Designing a minibinder against an MmcQ family protein

A tryptophan in a loop, followed by a lysine, an arginine and a phenylalanine, is the landmark of this site on an MmcQ family protein from Companilactobacillus. The binder is a 94-residue miniprotein. Every structure here is predicted, and every binding outcome is computed from those structures rather than measured.

Target sequence: MATAITDNVFKDKKFNENKALKFGFKKTAPDQYSFQTTILDNQFNLSIGLSSNGDLTTKLIDSNGEIYNLHLDPQANGAFVNEVRTAYLDVIANISSKCFDSNVFKTKQIKAISKYIKDKYDSDLEFLWKRFPKNAIWRRPDNNKWFCLTIGLSGDKIGLESDDDIEIIDLRIETDDLEDVIDNKVFFPSYHMNKKHWYTIYLDGSLSNEELFKRIDASYDLAKK

Starting binder: SELTEEELNKVYLSEKQIKKFAKQLVKLMDKADDQDEAEDLAQDFLMSKELTKGEVKAILEEAIKEAKTKKAKKFLKEILKKFLSGELDLYPSQ

Here is the predicted structure of the unmutated complex.
């Protein structure tokens, strides 16, 4: 059962069974997963039940075998209770990070890109910014260099006449190719990244997956060294 | 997630944290072969920290002081110049 202190931990997330099993969850019934750990140097045993829709149940057992619930009470604010609450929330946040995929993206293009990059390059999307949950990056696994960013923003930020929310990607490019590529319709000067070495693609659905993947491959190759 | 101008320019990091990040940034500048690589490394490092504009400025200024080589100082001074002019983004914004 979710509580007030965990209400948003799975917001904009989609459960990934394979990641949860790799993390250490065990399937105990159809759509039921169980995980157990300890917190605060084995002072508590934490049992966690989870379903694919993010329904969360937890039980915290102290060293005497007694159920501990003070960390769930918003009116309990002692130093030790806060320490328990923090350790508890850190476990739940780690589960959200490692057992769920982001579900913030609106376009089919970004979903296709994510699958392509994972299948070909074994690179997972990284969400680095809490204030910008729609912004994420891919880096090469072999050298950690960034080769693709996805950004959700208002269209006027790249010069569109509409302020509707849009999705873009940033890719690396040879500087000498920029003049031939930029049209300010689908291909823009880089948003945020170095405009000499990056450019922006507006994901408006007009480009084929084949074209997008070709450009991603070129960016990956440029992210060497 | 939009910050006010006051919040964007405010330094929330402690002096100790600024020095720590500045030293890490200097190490990256020492590895760079040219200005383009230095700017890539700086952007990767600073952008990932979710810093304010003021914090980026403070870290760059401290890194310039901490740098031991003329090469690293030159890289950092150009990075700071481009950051202040808006030519190089080093913090997340909308």
């Amino acid at each position: 059962m979710a509580t007030a202190i965990t209400d948003n931990v799975f917001k904009d997330k989609k459960f990934n069974e394979n990641k949860a099993l790799k993390f250490g969850f065990k399937k105990t019934a159809p759509d039921q997963y169980s995980f157990q750990t300890t917190i605060l140097d084995n002072q508590f045993n934490l049992s966690i039940g989870l379903s694919s829709n993010g329904d969360l149940t937890t039980k915290l057992i102290d060293s005497n075998g007694e159920i501990y619930n003070l960390h769930l009470d918003p009116q309990a604010n002692g130093a030790f209770v806060n320490e328990v609450r923090t350790a508890y929330l850190d476990v739940i946040a780690n589960i959200s990070s490692k057992c769920f995929d982001s579900n913030v993206f609106k376009t089919k293009q970004i979903k296709a890109i994510s699958k392509y990059i994972k299948d070909k390059y074994d690179s997972d999307l990284e969400f680095l910014w809490k204030r910008f949950p729609k912004n994420a990056i891919w880096r090469r696994p072999d050298n950690n260099k960034w080769f693709c960013l996805t950004i959700g923003l208002s269209g006027d930020k790249i010069g569109l006449e509409s302020d509707d929310d849009i999705e873009i990607i940033d890719l690396r490019i040879e500087t000498d190719d920029l003049e031939d590529v930029i049209d300010n319709k689908v291909f823009f000067p880089s948003y945020h990244m170095n405009k000499k070495h990056w450019y922006t693609i507006y994901l408006d659905g007009s480009l084929s997956n084949e074209e997008l993947f070709k450009r991603i491959d070129a960016s990956y190759d440029l992210a060497k060294k | 997630s939009e910050l006010t101008e006051e919040e964007l320019n405010k330094v929330y990091l402690s002096e100790k944290q600024i020095k720590k990040f500045a030293k890490q940034l200097v190490k990256l500048m020492d590895k760079a072969d040219d200005q383009d690589e230095a700017e890539d490394l700086a952007q990767d490092f600073l952008m990932s920290k979710e810093l304010t504009k003021g914090e980026v400025k403070a870290i760059l200024e401290e890194a310039i002081k901490e740098a031991k080589t003329k090469k690293a100082k030159k890289f950092l001074k150009e990075i700071l110049k481009k950051f202040l002019s808006g030519e190089l983004d080093l913090y997340p914004s909308q």

The landmark is W129. Below, residues numbered above 100 belong to the target and all others to the binder. Each mutant is made from, and compared with, the incumbent, meaning the best design so far.

1. D36E+L88I alters D36 in helix 3, which forms a salt bridge with target K196 and rests on H197, and loop residue L88, which has no lasting target contact. This mutant is predicted to bind more avidly than the starting design and becomes the incumbent. E36 keeps only H197, while I88 reaches N194. Elsewhere, D44 gains a salt bridge to R139 and D89 a backbone hydrogen bond to H192, while the D33–K225 and Q43–H192 links disappear. The new contacts may outweigh the lost ones, but neither replacement can be credited alone.

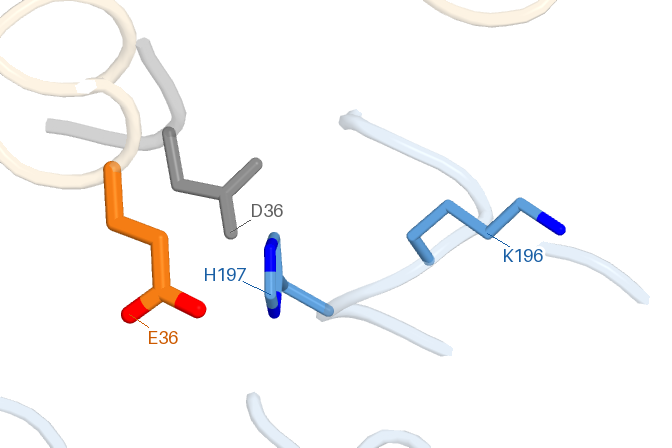
D36E beside target K196 and H197, with the old side chain gray, the new one orange and target residues blue. These views use one predicted model apiece and draw its polar contacts as dashes; only those that persist from model to model count as bonds in the text.

2. Q43E+D89K changes Q43 in helix 3, which lies against target M193, and loop residue D89, which hydrogen-bonds to H192 through both backbone and side chain. The predicted verdict is a large loss. No reliable complex emerges, so contacts cannot show whether one charge change or their combination is responsible.

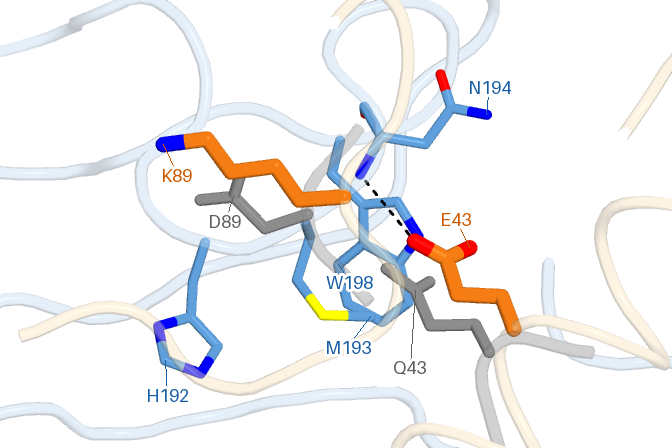
Q43E+D89K with target H192, M193, N194 and W198.

3. Q43Y+D44Y+P92Y places tyrosines where Q43 meets target M193, D44 bonds to R139 and W146, and P92 rests on W129 and F132. Modelled binding comes out far weaker than for the incumbent. The binder's placement is uncertain; the added rings may be too bulky for this surface.

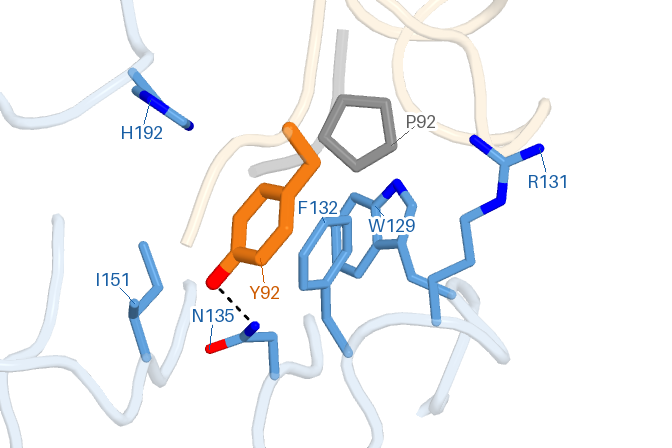
P92Y among target W129, R131, F132 and H192.

4. S1D+E50I+Q94T alters both termini and a loop. S1 grazes target R131, while Q94 touches F132 and bonds through its backbone to K157. E50 lies on W129, pairs with R131 and hydrogen-bonds to the backbone of K130 and R131. The expected consequence for complex formation is a large loss. No dependable arrangement is found, perhaps partly because isoleucine cannot make the polar bonds of E50.

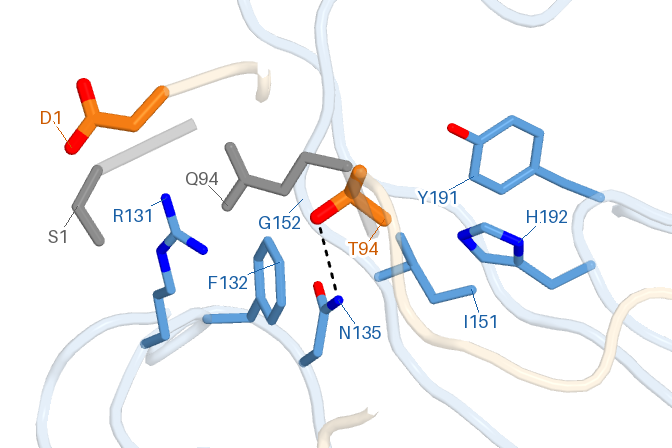
Q94T and S1D with target R131, F132, Y191 and H192.

5. L8E+D89K changes L8 in helix 1, which has no stable target partner, and D89, bonded to target H192. The mutant is predicted to bind less avidly than the incumbent. E8 only brushes R131, and K89 touches H192 without the hydrogen bonds. The E39–N194 and Q94–K157 bonds also go, and gains elsewhere, including a restored D33–K225 salt bridge, apparently do not compensate.

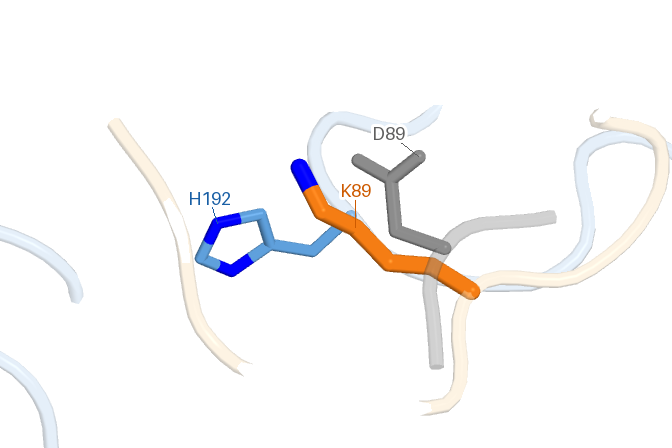
D89K next to target H192.

6. Q43F+E50F puts phenylalanine at Q43, beside target M193, and at E50, which holds the loop from W129 to R131. The computed verdict is a large loss. The model gives no trustworthy complex. A ring could in principle pack against tryptophan, but it cannot reproduce a carboxylate's hydrogen bonds, which may contribute.

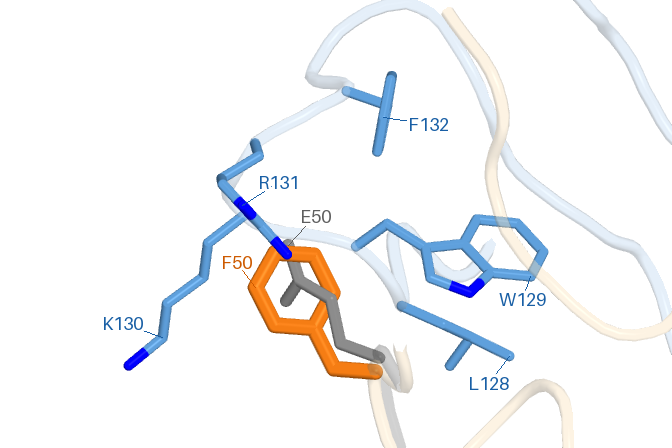
E50F at the target loop from L128 to F132.

7. L13M+Q43E+M47F involves loop residue L13, without a regular target contact, Q43 on target M193, and M47 in helix 3, which nestles against W129 and W146 and bonds through its backbone to W129. Predicted binding comes out much weaker than for the incumbent. The docking is unresolved. A rigid ring may fit poorly beside the tryptophans, although this mutant does not isolate it.

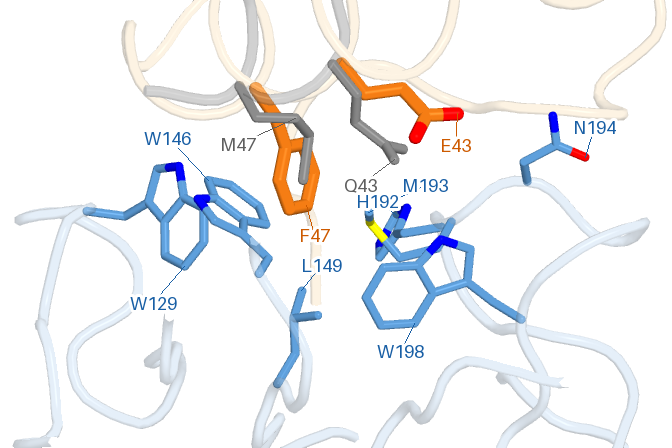
M47F and Q43E with target W129, W146, H192 and M193.

8. E39R+D40N replaces neighboring acids in helix 3: E39 hydrogen-bonds to target N194, and D40 forms salt bridges with K145 and R172. The predicted effect on complex formation is a large loss. No clear binding mode remains, plausibly because the helix loses negative charge and gains an arginine opposite a basic patch.

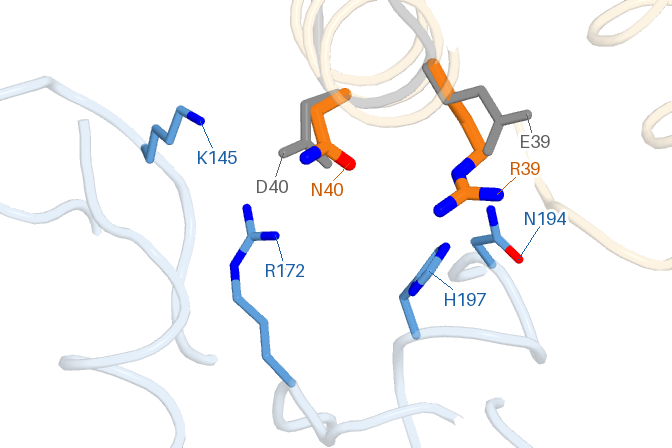
E39R+D40N laid onto the earlier design's pose, with target K145, R172, N194 and H197.

9. E39H+G86F changes E39, the partner of target N194, and loop residue G86, which skims K195. This mutant is expected to bind far less avidly than the incumbent. Its position on the target is poorly defined. Losing the E39 bond may matter, as may losing glycine, which permits backbone angles that phenylalanine resists.

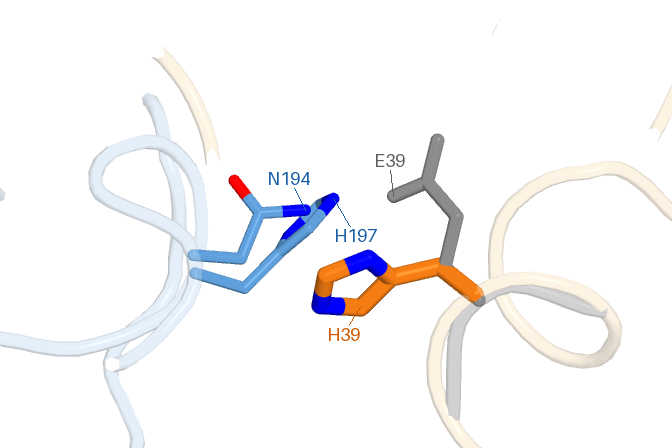
E39H superimposed on the earlier design's pose, near target N194 and H197.

10. D44W+E87D enlarges D44 in helix 3, bonded to target R139 and W146, and shortens loop residue E87, which touches K196 and shares a backbone hydrogen bond with K195. The modelled verdict is a large loss. No convincing complex forms. Together with the mutant containing D44Y, this suggests little room for a ring at 44, though neither replacement is tested alone.

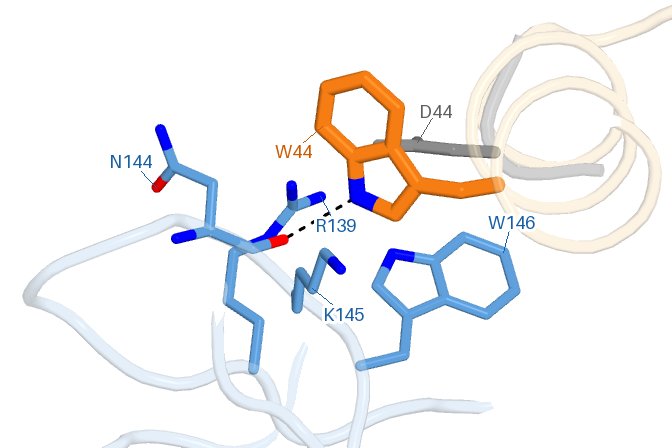
D44W facing target R139, N144, K145 and W146.

11. E50Y+D89A removes the carboxylates that engage the target's K130–R131 backbone and H192, respectively. Computed binding comes out far weaker than for the incumbent. The binder cannot be placed with confidence. Isoleucine, phenylalanine and tyrosine at 50 have now all accompanied large losses, suggesting a need for the polar bonds of glutamate.

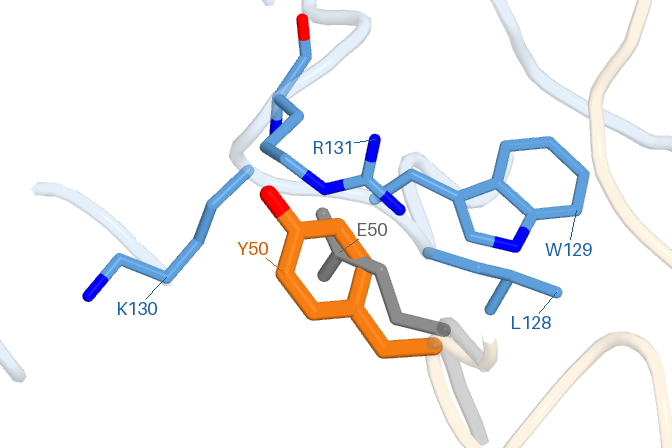
E50Y overlaid on the earlier design's pose, beside target L128 to R131.

12. E36Q+Y91A+Q94I changes E36, resting on target H197, and two tail residues: Y91, which grazes H192, and Q94, which engages F132 and K157. The expected consequence for complex formation is a loss. Q36 adds a hydrogen bond to H197 and A91 still grazes H192, but I94 trades its partners for faint contact with Y191 and H192. That looser tail, with the loss of the D40–K145 salt bridge, may explain the decline.

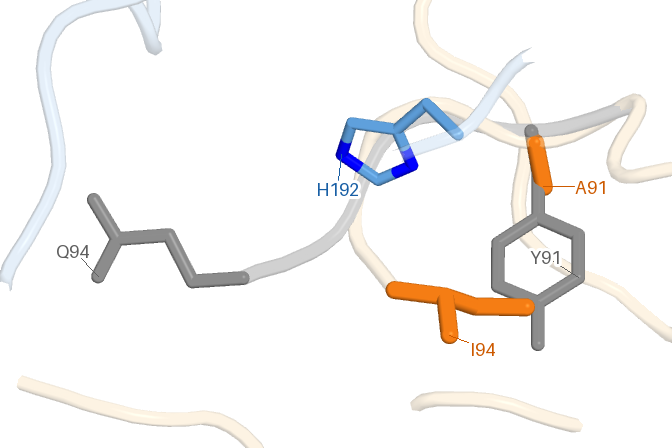
Q94I and Y91A near target H192, with the old binder laid onto the new pose.

13. Q43E+M47L alters successive turns of helix 3, where Q43 touches target M193 and M47 touches W129 and W146. The mutant is predicted to bind more avidly than the incumbent, and both replacements are carried forward. E43 keeps M193 and adds a hydrogen bond to the N194 backbone. L47 retains the backbone bond to W129 and packs against W146 and M193. Since Q43E also appears in two large losses, its value probably depends on its companions; leucine may fit where phenylalanine does not.

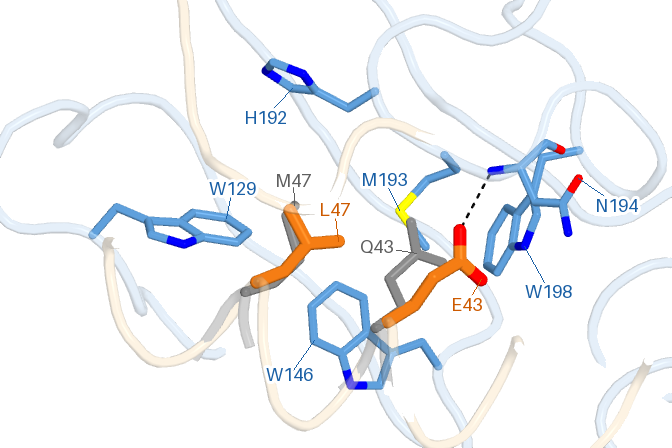
Q43E+M47L with target W129, W146, M193 and N194.

14. L3E+P92E+Q94W changes L3, lying against target R131, P92 on W129 and F132, and Q94 at F132 and K157. The predicted verdict is a large loss. Yet E3 forms a salt bridge with R131, E92 keeps its aromatic neighbors, and W94 spreads across a patch including W129, I151 and Y191. The cost may lie elsewhere, as E39 releases N194 and D44 loses its bonds to R139 and W146. More local contact need not improve the whole interface.

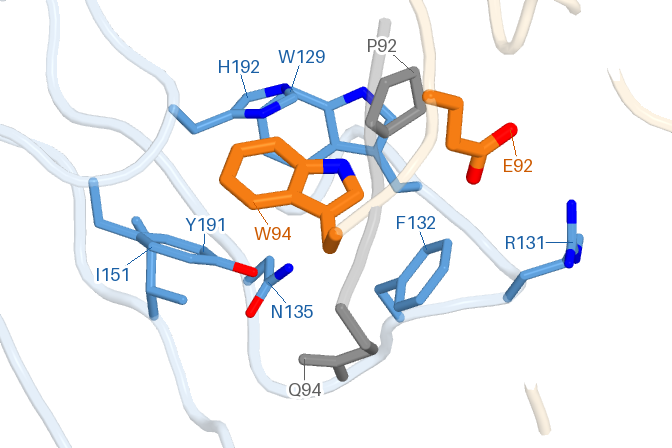
Q94W and P92E among target W129, F132, I151, Y191 and H192.

15. E87Q+I88R changes the binder loop where E87 meets target K195 and K196 and I88 leans on N194. Modelled binding comes out much weaker than for the incumbent. There is no reliable structure to interpret, but a more positive loop could be repelled by those lysines.

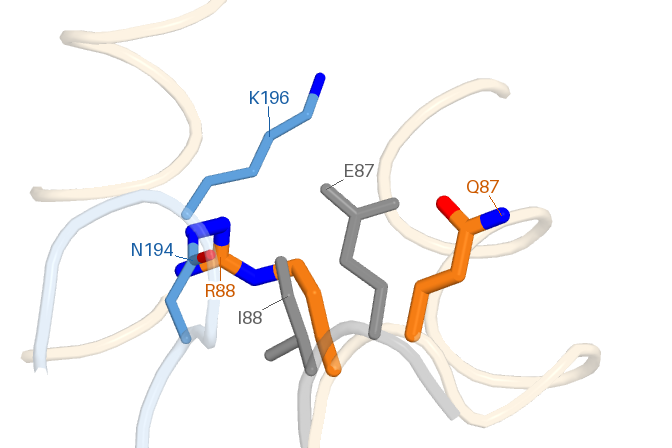
E87Q+I88R beside target N194 and K196.

16. D33T+E87K+I88K replaces loop residue D33, salt-bridged to target K225, and the same pair facing N194 to K196. The computed effect on complex formation is a large loss. The docking is again uncertain. Every replacement here makes the binder less negative near a target lysine, so an electrostatic penalty is plausible.

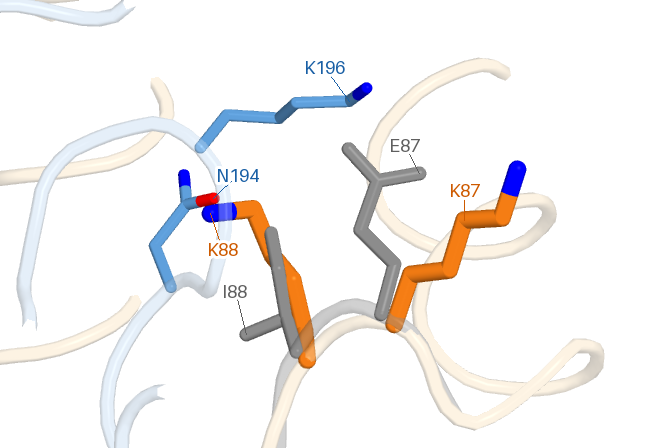
E87K and I88K placed on the earlier design's pose, with target N194 and K196.

17. L3P+E50D changes L3, against target R131, and shortens E50 at the W129 loop by one methylene. This mutant is expected to bind far less avidly than the incumbent. P3 shifts to F132. D50 keeps W129, the bond to the K130 backbone and the R131 salt bridge, but now hydrogen-bonds to R131 through its own backbone. Neither position packs against R131 any longer. Reach may therefore matter as well as charge at 50, though the proline could share responsibility.

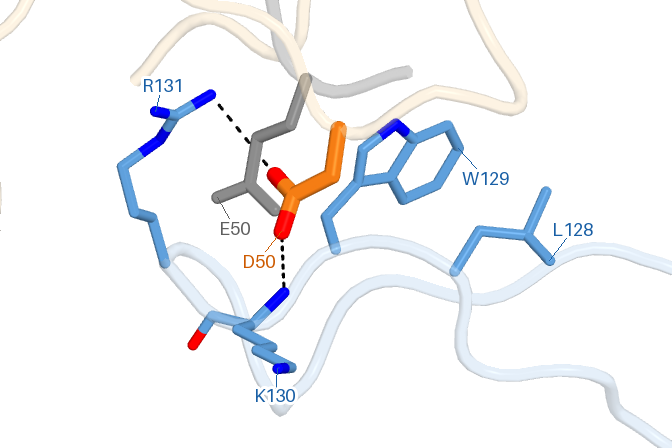
E50D alongside target L128, W129, K130 and R131.

18. D44Q+E55D+D89K changes D44, bonded to target R139 and W146, E55 in helix 4, without a lasting target contact, and D89, bonded to H192. The predicted verdict is a gain, making this the incumbent. Q44 gives up the R139 salt bridge but hydrogen-bonds to the backbone of N144 and W146. D55 remains unengaged and K89 only brushes H192, which now bonds to the Y91 backbone. S48 meets W146, E87 exchanges its earlier contacts for a K196 salt bridge, and E39 releases N194. This rearrangement may explain why D89K is tolerated here after appearing in two losses, but no replacement is isolated.

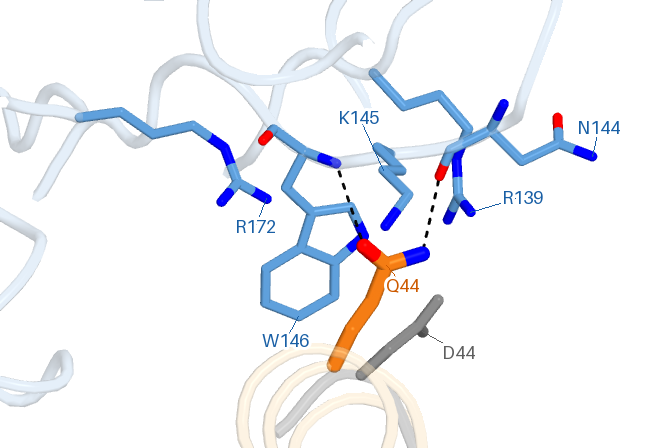
D44Q with target R139, N144, K145, W146 and R172.

The best design overall is mutant 18, which carries D36E+Q43E+D44Q+M47L+E55D+L88I+D89K and is predicted to bind far better than the start, with a confidently modelled interface.

Final binder: SELTEEELNKVYLSEKQIKKFAKQLVKLMDKADDQEEAEDLAEQFLLSKELTKGDVKAILEEAIKEAKTKKAKKFLKEILKKFLSGEIKLYPSQ

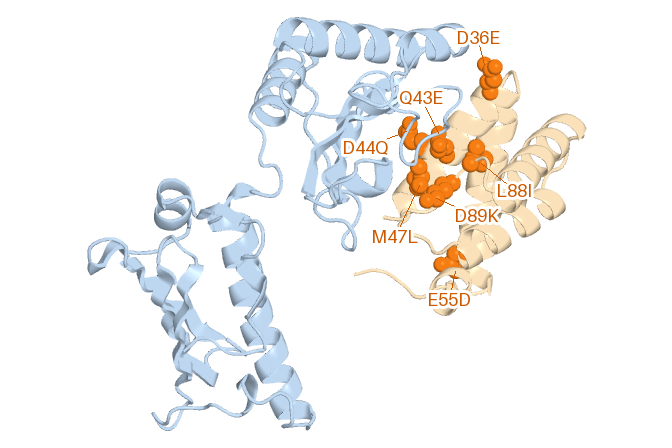
The whole final complex, with the target pale blue, the binder pale orange and side chains that differ from the start as orange spheres.

For this target, the predictions favor a binder whose helix 3 combines acids, hydrogen bonds to the target backbone and compact hydrophobic packing. D40 pairs with target K145 and R172, E43 and Q44 reach the backbone at N194 and around N144, and L47 sits against W146, H192 and M193. Just beyond the helix, they favor glutamate at 50 to hold the W129 loop: every mutant replacing it fares far worse, even with aspartate. Around this core, they support E36 against H197, an acid at 87 near K196, isoleucine at 88, and proline at 92 against W129 and F132, with the tail backbone bonding to H192.

The predictions disfavor aromatic rings at 43, 44, 47 and 50, removal of the acids at 39 and 40, and positive charge at 87 and 88. Because the replacements always come in groups, these preferences are inferences, and Q43E and D89K in particular are favored only in certain combinations.